# Designing a minibinder against MrtJ

The target was MrtJ, a JDVT-CTERM system glutamic-type intramembrane protease from Thermithiobacillus. The sequence used may represent one domain of the protein.

Target sequence: MTPAAAWGLRGCRGFGRDPLWWAALLGGPVFWLLWAQWHPPARAALPLVFWFSVVLWQPILEELFFRGFLQGRFLRQAWGARRLGGISAANALTALIFALFHLLQHSPFWAAAVFIPGLLFGCLRERSGCIYAPFALHAFYNLGYFLLWPP

The site was mostly helical, with many aromatic and aliphatic side chains and a scattering of polar and charged ones. The binder began as a 68-residue design that could not be placed on the target with confidence.

Starting design: RDRSDYDDLVKDSKRRNVKQSKFFLKFYKFLKNGKHHHHLFYFLFGGDDDDDDDLDLFFKFLKEAAKF

Backbone model:
């Protein structure tokens, strides 16, 4: 297996026909509408470096490391390919480590909250065979969130 | 809009990028310096094969990226 294929950079199955992809895309706006009931949206002009950081830089590095390298390597282990209800052990452990990574940098609420999208990103990584669907979704979620709730 | 808040966001964004790069560099060092006595390591990650070359490439990228 080539290094690029192992990291999920090559050999992508099209995800445009995957109902999970479209459900995940709609899940962002649904969450934002629900969150807005308790947290009124605001507007702020934010620096370009902020948008670059949260929409491109951080999602690229995080998905490349977690869904590309880490989950890809776990999936090649016998234990990692085991599944419970569509969730592989590789996905579950990767999403847990992803959430713990956020705990080191954010509040415990944020760390717990990212576990769910972490599982979703891992499912899309496995269903599409590549990291581009997880990255696009991650970027979309960050873009929409910070547009509505600027820091 | 407070200009101080704007400048703080710029500094925060750069600091978070550096923190993220440092975290991944620490994990790279853990994997590279992992010894054969780390049985949990081999259970989780497998052997020391061509996948380590991919990790070296990724961390070379991270080192350059942390300069920005």
């Amino acid at each position: 297996m080539t290094p690029a294929a192992a990291w999920g950079l090559r050999g992508c199955r099209g995800f445009g026909r995957d109902p999970l992809w479209w459900a995940a895309l709609l899940g962002g706006p649904v969450f934002w509408l629900l969150w807005a009931q308790w947290h009124p949206p605001a507007r702020a002009a934010l620096p370009l470096v902020f948008w670059f950081s949260v929409v491109l830089w951080q999602p690229i590095l995080e998905e490349l490391f977690f869904r590309g390298f880490l989950q890809g390597r776990f999936l090649r282990q016998a234990w990692g390919a085991r599944r419970l209800g569509g969730i592989s052990a590789a996905n579950a452990l990767t999403a847990l480590i992803f959430a713990l990574f956020h705990l080191l940098q954010h509040s415990p609420f944020w760390a717990a909250a990212v576990f769910i999208p972490g599982l979703l990103f891992g499912c899309l990584r496995e269903r599409s065979g590549c990291i581009y669907a997880p990255f696009a979704l991650h970027a979309f979620y960050n873009l929409g969130y910070f547009l509505l709730w600027p820091p | 809009r407070d200009r101080s808040d704007y400048d703080d966001l710029v500094k925060d964004s750069k600091r978070r990028n550096v923190k993220q790069s440092k975290f991944f560099l620490k994990f790279y060092k853990f994997l590279k310096n992992g010894k054969h006595h780390h049985h949990l390591f081999y259970f989780l990650f497998g052997g020391d094969d061509d996948d380590d070359d991919d990790l070296d490439l990724f961390f070379k990228f991270l080192k350059e990226a942390a300069k920005f």

All structures and outcomes here were computed by a structural model, and none was verified by measurement. Each step edited the running best and was compared with it. Edits always refer to the binder, while three-letter residue names refer to the target unless marked as the binder's.

## Step 1: F45M

Against the starting design, F45M was predicted to give a better binder. The complex now had a credible pose, with the helix 2 methionine lying against target Phe69, Leu70, Arg73 and Phe74 and its backbone hydrogen bonding to Arg73. A flexible hydrophobic chain may have fitted this patch more easily than a rigid ring. The edit was carried forward.

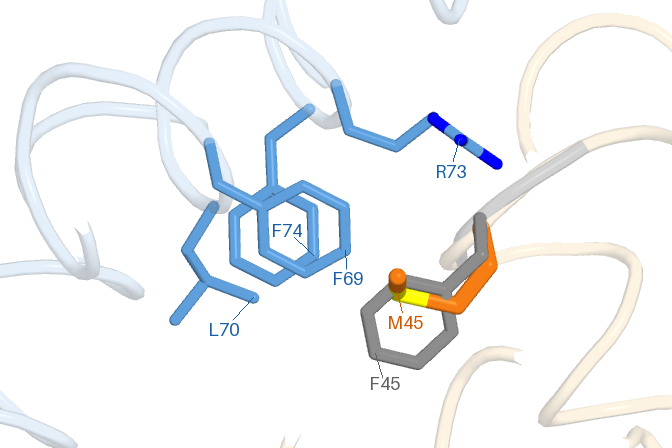
F45M near target Phe69, Leu70, Arg73 and Phe74, with the old side chain gray, the new one orange and target residues blue. In every panel, a dashed line is a polar contact in that particular model; a bond that most other predictions lack is treated as absent in the text.

## Step 2: R1Q + L31E + G46S + F58W

R1Q + L31E + G46S + F58W seemed to diminish predicted affinity. The variant had no reliable placement and was dropped. Previously, binder Arg1 had hydrogen bonded to the Pro151 backbone, and binder Gly46 had grazed Gln77. Binder Leu31 had touched Phe65 and Phe69, while binder Phe58 had met Trp7, Leu64 and Phe65. Adding charge or bulk at these hydrophobic contacts could have been costly, but neither was tested alone.

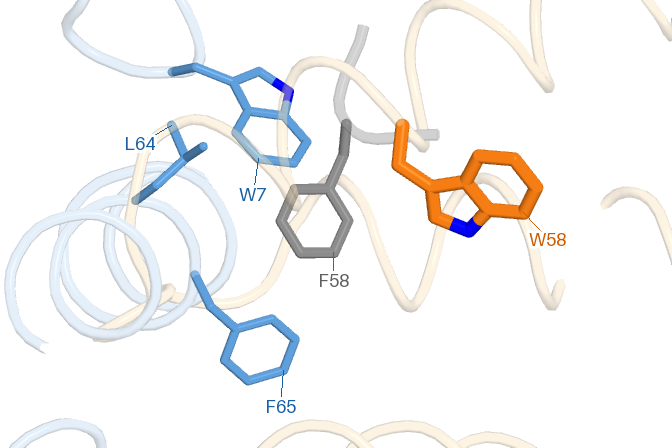
F58W near target Trp7, Leu64 and Phe65, with the variant laid onto the earlier design's pose.

## Step 3: R1W + L9W + L44W

The prediction for R1W + L9W + L44W was probably a worse binder. Again the pose became uncertain, and the edits were discarded. Besides the binder arginine that bonded to Pro151, they replaced a helix 1 leucine resting on Pro47 and a helix 2 leucine resting on Trp79. One or more of the large indole rings may not have fitted.

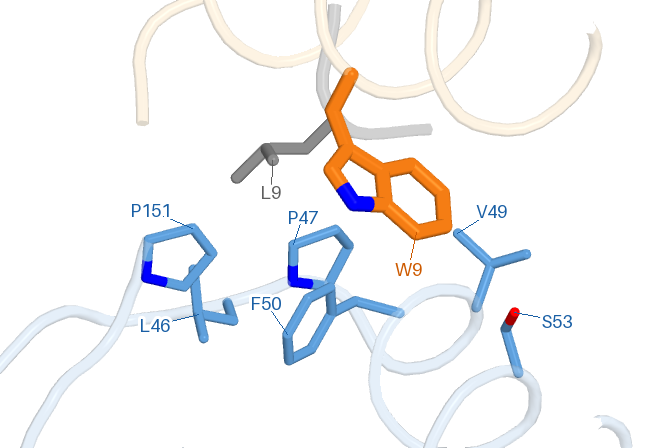
L9W near target Leu46, Pro47, Val49, Phe50, Ser53 and Pro151.

## Step 4: D51A + L55F + L57A + F58M

Once D51A + L55F + L57A + F58M was introduced, the modelled interaction strengthened. All four edits lay in helix 3. Positions 55 and 57 had lacked steady contacts, but the new phenylalanine reached Phe69 and the new alanine met Pro3 and Trp7. Methionine at 58 kept Trp7, Leu64 and Phe65 and added Phe69.

Position 51 lost its salt bridge to Arg73, but binder Asp48 formed one. Binder Phe23 also gained Leu104, and the backbone of binder Leu44 bonded to Trp79. Broader hydrophobic contact plausibly helped, and the whole set entered the running best.

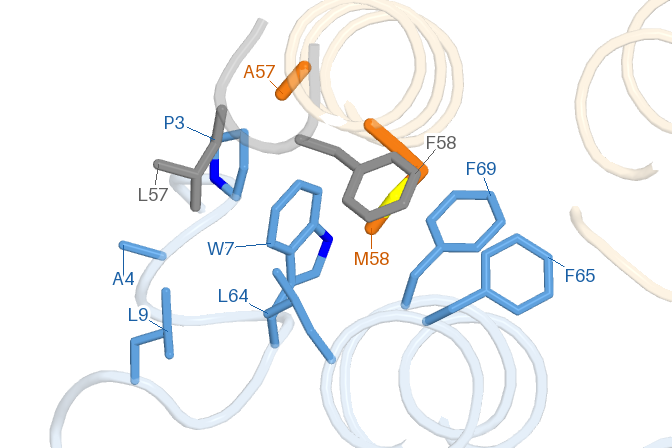
F58M and L57A near target Pro3, Ala4, Trp7, Leu9, Leu64, Phe65 and Phe69.

## Step 5: S13G

Predicted binding after S13G was weaker. The helix 1 serine had sat against Val49, whereas glycine only brushed Ser53. Removing the side chain probably cost useful contact, and glycine also tends to loosen helices. Serine stayed.

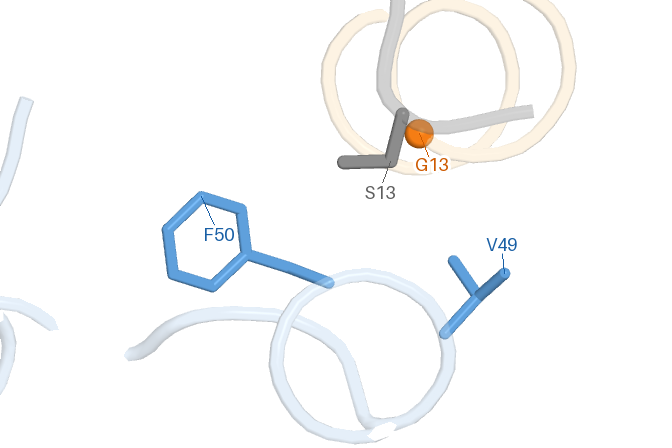
S13G near target Val49 and Phe50.

## Step 6: V10R + Y28S + F55L

Against the running best, V10R + Y28S + F55L was predicted to give a much poorer binder. No dependable pose remained, and the set was rejected. It put a long, charged side chain where valine had met Pro47 and Val49, removed a tyrosine that skimmed Phe65 and Phe69, and took away the ring at 55 that contacted Phe69. Each change made a hydrophobic contact less favorable in principle, though their shares could not be separated.

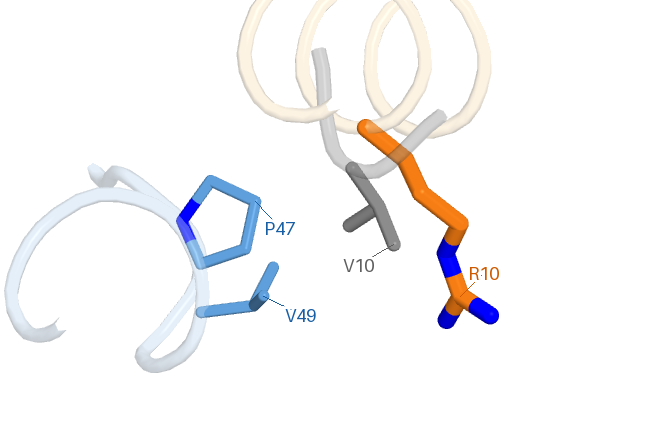
V10R near target Pro47 and Val49.

## Step 7: F55Y + L62W

F55Y + L62W seemed to diminish predicted affinity sharply. Yet tyrosine still touched Phe69, tryptophan added Leu61 to the old Phe65 contact, and binder Asp48 gained a salt bridge to Arg76. Farther away, binder Phe27 lost Ile97 and binder Leu44 lost its backbone bond to Trp79. The larger helix 3 side chains may have shifted the binder, although the contacts hardly explained so large a decline. Neither edit was kept.

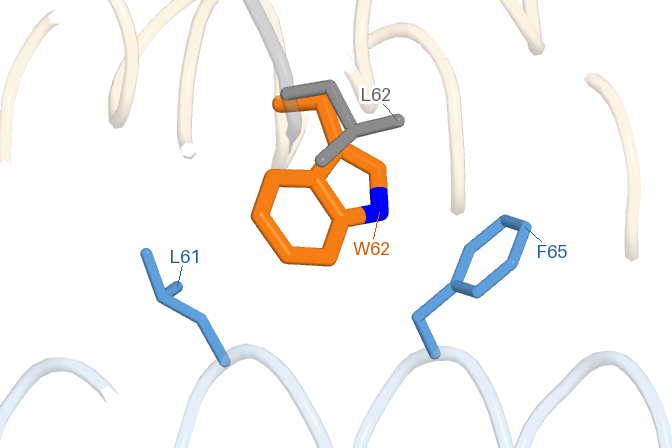
L62W near target Leu61 and Phe65.

## Step 8: R1P + Y28V + D54E

The prediction for R1P + Y28V + D54E was probably a much better binder. Aspartate at 54 in helix 3 had hydrogen bonded to Trp7, touched Phe69 and formed a salt bridge with Arg73. Glutamate, one methylene longer, kept these and added Pro3, Ala6 and a salt bridge to Arg76. Valine at 28 settled against Phe65, which tyrosine had only skimmed.

Proline at 1 gave up the Pro151 hydrogen bond, binder Asp50 lost its bridge to Arg76, and binder Leu62 left Phe65. The glutamate's reach offered a plausible explanation for the gain, but it was not isolated. All three edits were carried forward.

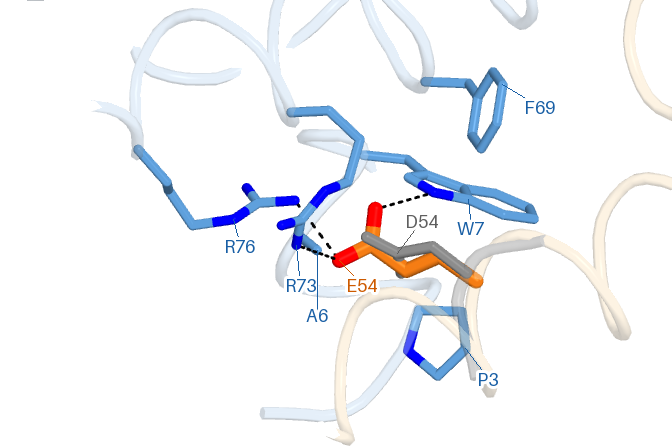
D54E near target Pro3, Ala6, Trp7, Phe69, Arg73 and Arg76.

## Step 9: S21E + F23L + L44M

Once S21E + F23L + L44M was introduced, the modelled interaction weakened. Glutamate at 21 turned a marginal contact into a hydrogen bond with Trp57, and methionine at 44 added Phe74 and Leu93. However, position 44 lost its backbone bond to Trp79, and leucine at 23 kept Phe101 but lost Leu104. These losses may have outweighed the additions, and the set was dropped.

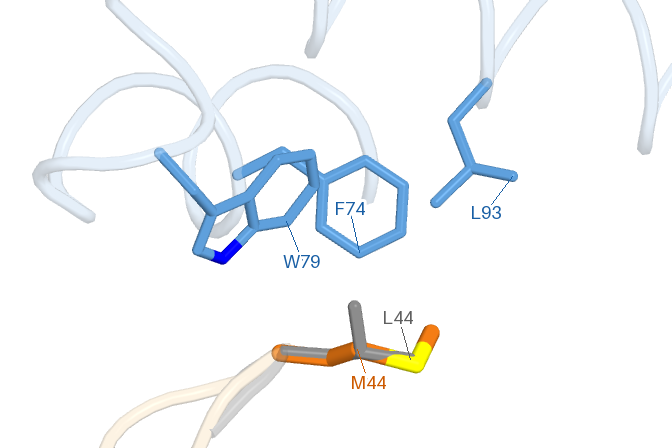
L44M near target Phe74, Trp79 and Leu93.

## Step 10: V10A + Q20M

Predicted binding after V10A + Q20M was stronger. Glutamine at 20 in helix 1 had touched Gln58 and Leu61 and hydrogen bonded to Glu62. Methionine gave up that bond but lay against all three and reached Phe101, suggesting that a nonpolar chain suited this partly polar spot.

Alanine at 10 kept Pro47 and released Val49. Meanwhile, binder Tyr6 gained Ala45 and Leu46, and binder Asn17 bonded to Gln58. Both edits joined the running best.

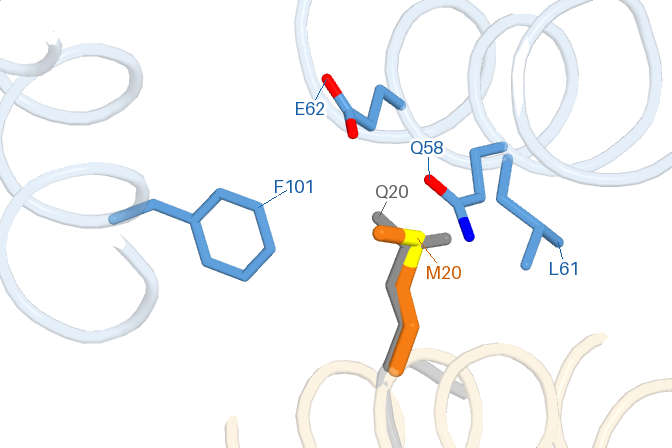
Q20M near target Gln58, Leu61, Glu62 and Phe101.

## Step 11: R16A

Against the running best, R16A was predicted to leave binding about unchanged. The helix 1 arginine had only grazed Gln58 and Gln105, and alanine still grazed Gln58. The long side chain apparently contributed little, and the edit was not adopted.

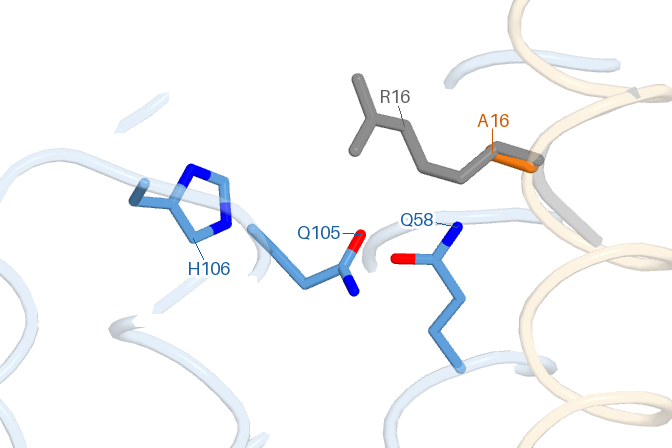
R16A near target Gln58, Gln105 and His106.

## Step 12: F24L + L44I + M58Y

F24L + L44I + M58Y seemed to diminish predicted affinity greatly. Phenylalanine at 24 in helix 1 had spanned Leu61, Glu62, Phe65, Phe66 and Phe101, but leucine retained only Phe65 and Phe101. Isoleucine at 44 preserved the Trp79 contacts and added Phe74. Tyrosine at 58 bonded to the Phe65 backbone but lost Phe69.

Binder Asn17 also lost its bond to Gln58, and binder Glu54 lost packing with Pro3 and Arg73. Poorer filling of the aromatic surface was a likely contributor. The set was rejected.

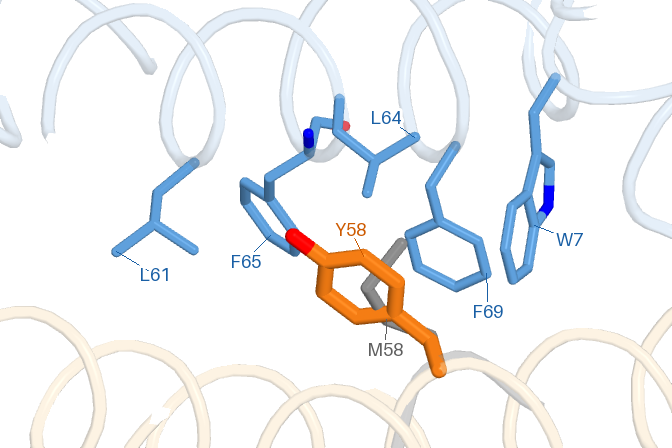
M58Y near target Trp7, Leu61, Leu64, Phe65 and Phe69.

## Step 13: K19R

The prediction for K19R was probably a neutral change. Neither side chain at this helix 1 position made lasting contact with the target, and the charge was conserved. Lysine remained.

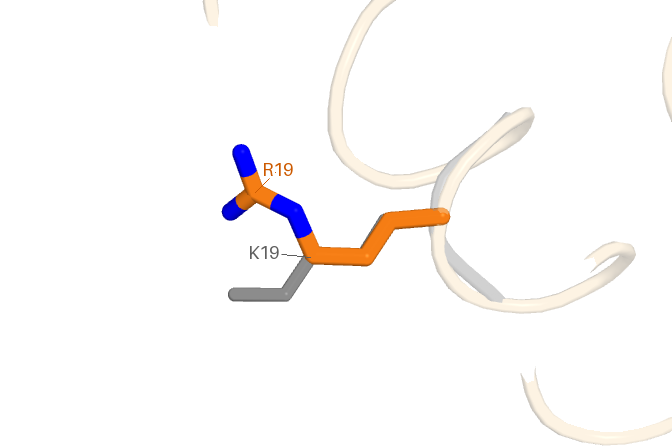
K19R, with no target residue close enough to be drawn.

## Step 14: R16S + E54Y

Once R16S + E54Y was introduced, the modelled interaction weakened. Serine at 16 gained a hydrogen bond to Gln58. Tyrosine at 54 kept the Trp7 bond and added bonds to the backbones of Gly68, Phe69 and Arg73, but lost Pro3 and both salt bridges. Binder Asp50 took over the arginine pairings, while binder Met58 lost Phe65.

Since alanine had been tolerated at 16, suspicion fell mainly on replacing the acid at 54. Neither edit was kept.

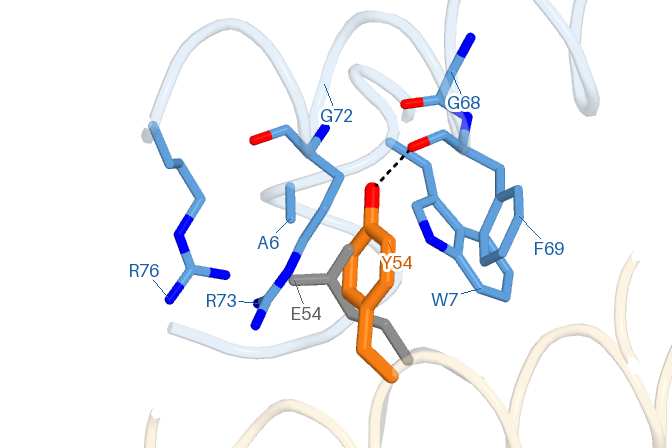
E54Y near target Ala6, Trp7, Gly68, Phe69, Gly72, Arg73 and Arg76.

## Step 15: D53N

Predicted binding after D53N was about the same. Both side chains only brushed Pro3, so this helix 3 charge appeared to matter little. The running best was retained.

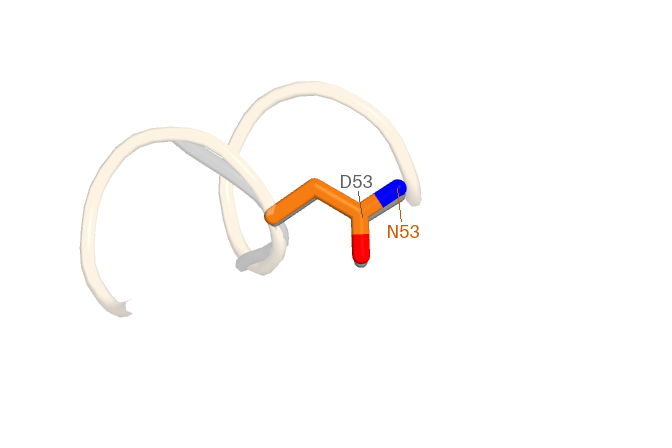
D53N, with no target residue near enough to be shown.

## Step 16: L9P + Y42A + F43A

Against the running best, L9P + Y42A + F43A was predicted to leave binding about unchanged. Proline at 9 kept Pro47 but lost Phe50 and Pro151, and binder Tyr6 lost Ala45, Leu46 and Pro47. Position 42 had no steady partner before or after. Alanine at 43 lost packing against Trp79 but preserved the backbone hydrogen bond. The lost contacts may have been peripheral, and the edits were not adopted.

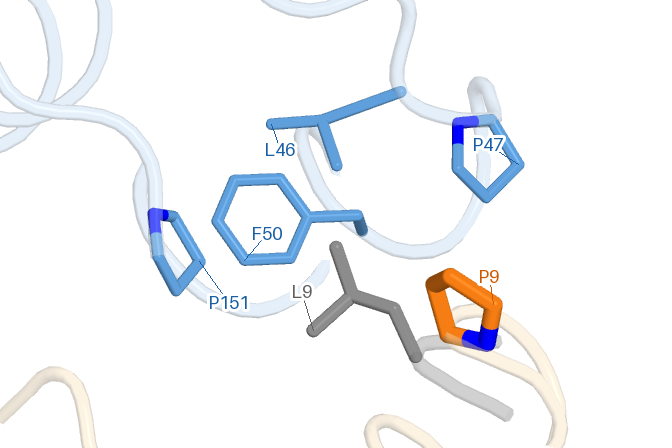
L9P near target Leu46, Pro47, Phe50 and Pro151.

## Step 17: L9I + L44W + M45V + D48W

L9I + L44W + M45V + D48W seemed to diminish predicted affinity steeply. Valine at 45 kept only Phe74, losing Phe69, Leu70, Arg73 and the backbone bonds to Arg73 and Gln77. Tryptophan at loop position 48 removed a salt bridge to Arg73. Tryptophan at 44 still touched Trp79, but binder positions 43 and 44 both lost their backbone bonds to it.

Isoleucine at 9 lost Pro151, a loss tolerated in the previous step. Disruption around helix 2 was therefore the likelier cause, and the set was discarded.

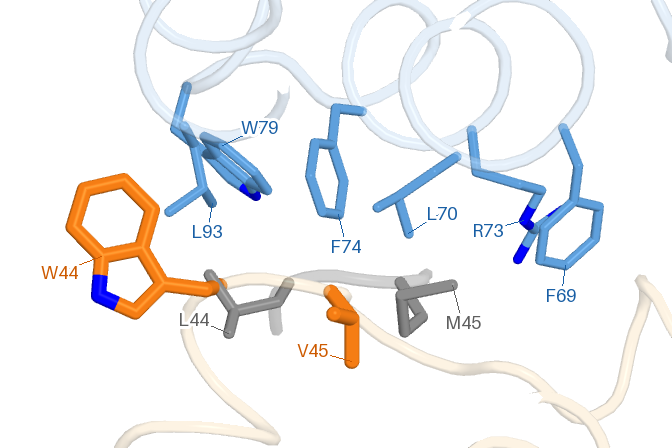
M45V and L44W near target Phe69, Leu70, Arg73, Phe74, Trp79 and Leu93.

## The final design

The best design overall came from step 10 and carried F45M + D51A + L55F + L57A + F58M + R1P + Y28V + D54E + V10A + Q20M. It was predicted to be a far better binder than the start, with a confidently modelled interface.

Final design: PDRSDYDDLAKDSKRRNVKMSKFFLKFVKFLKNGKHHHHLFYFLMGGDDDADDEFDAMFKFLKEAAKF

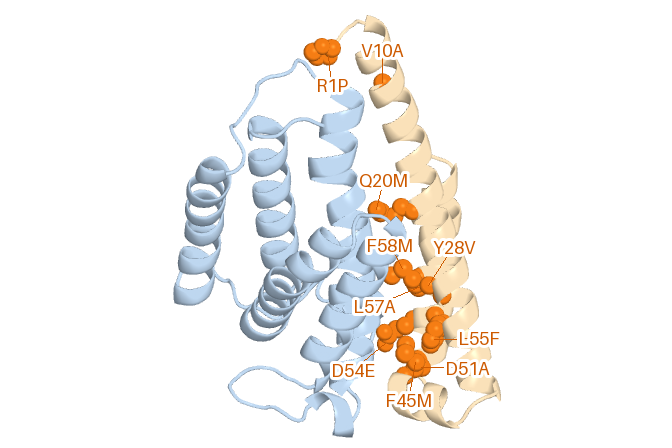
The whole final complex, with the target pale blue, the binder pale orange and side chains that differ from the start shown as orange spheres.

## What this target wants from a binder

The predictions favored broad hydrophobic coverage by side chains of suitable shape. On binder helix 1, that meant Met20, Phe23, Phe24, Phe27 and Val28 over the target surface around Leu61, Phe65 and Phe101. On helix 3, it meant binder Phe55, Ala57 and Met58 around target Trp7 and Phe69. Binder Met45 in helix 2 and Ser13 in helix 1 had the most direct support, since each position was tested alone.

The favored polar contacts were binder Glu54 with target Trp7, Arg73 and Arg76, binder Asp48 with target Arg73, and the backbone at binder positions 43 and 44 with target Trp79. Binder positions 16, 19 and 53 tolerated the single edits tried.

The predictions argued against glycine at binder position 13. With less certainty, because the edits came in groups, they disfavored smaller side chains at 23, 24 and 45, loss of the acids at 48 and 54, added charge at 10 or 31, and tryptophan or tyrosine at the contact positions 44, 55, 58 and 62. Extra contacts often accompanied weaker predicted binding when established ones were lost.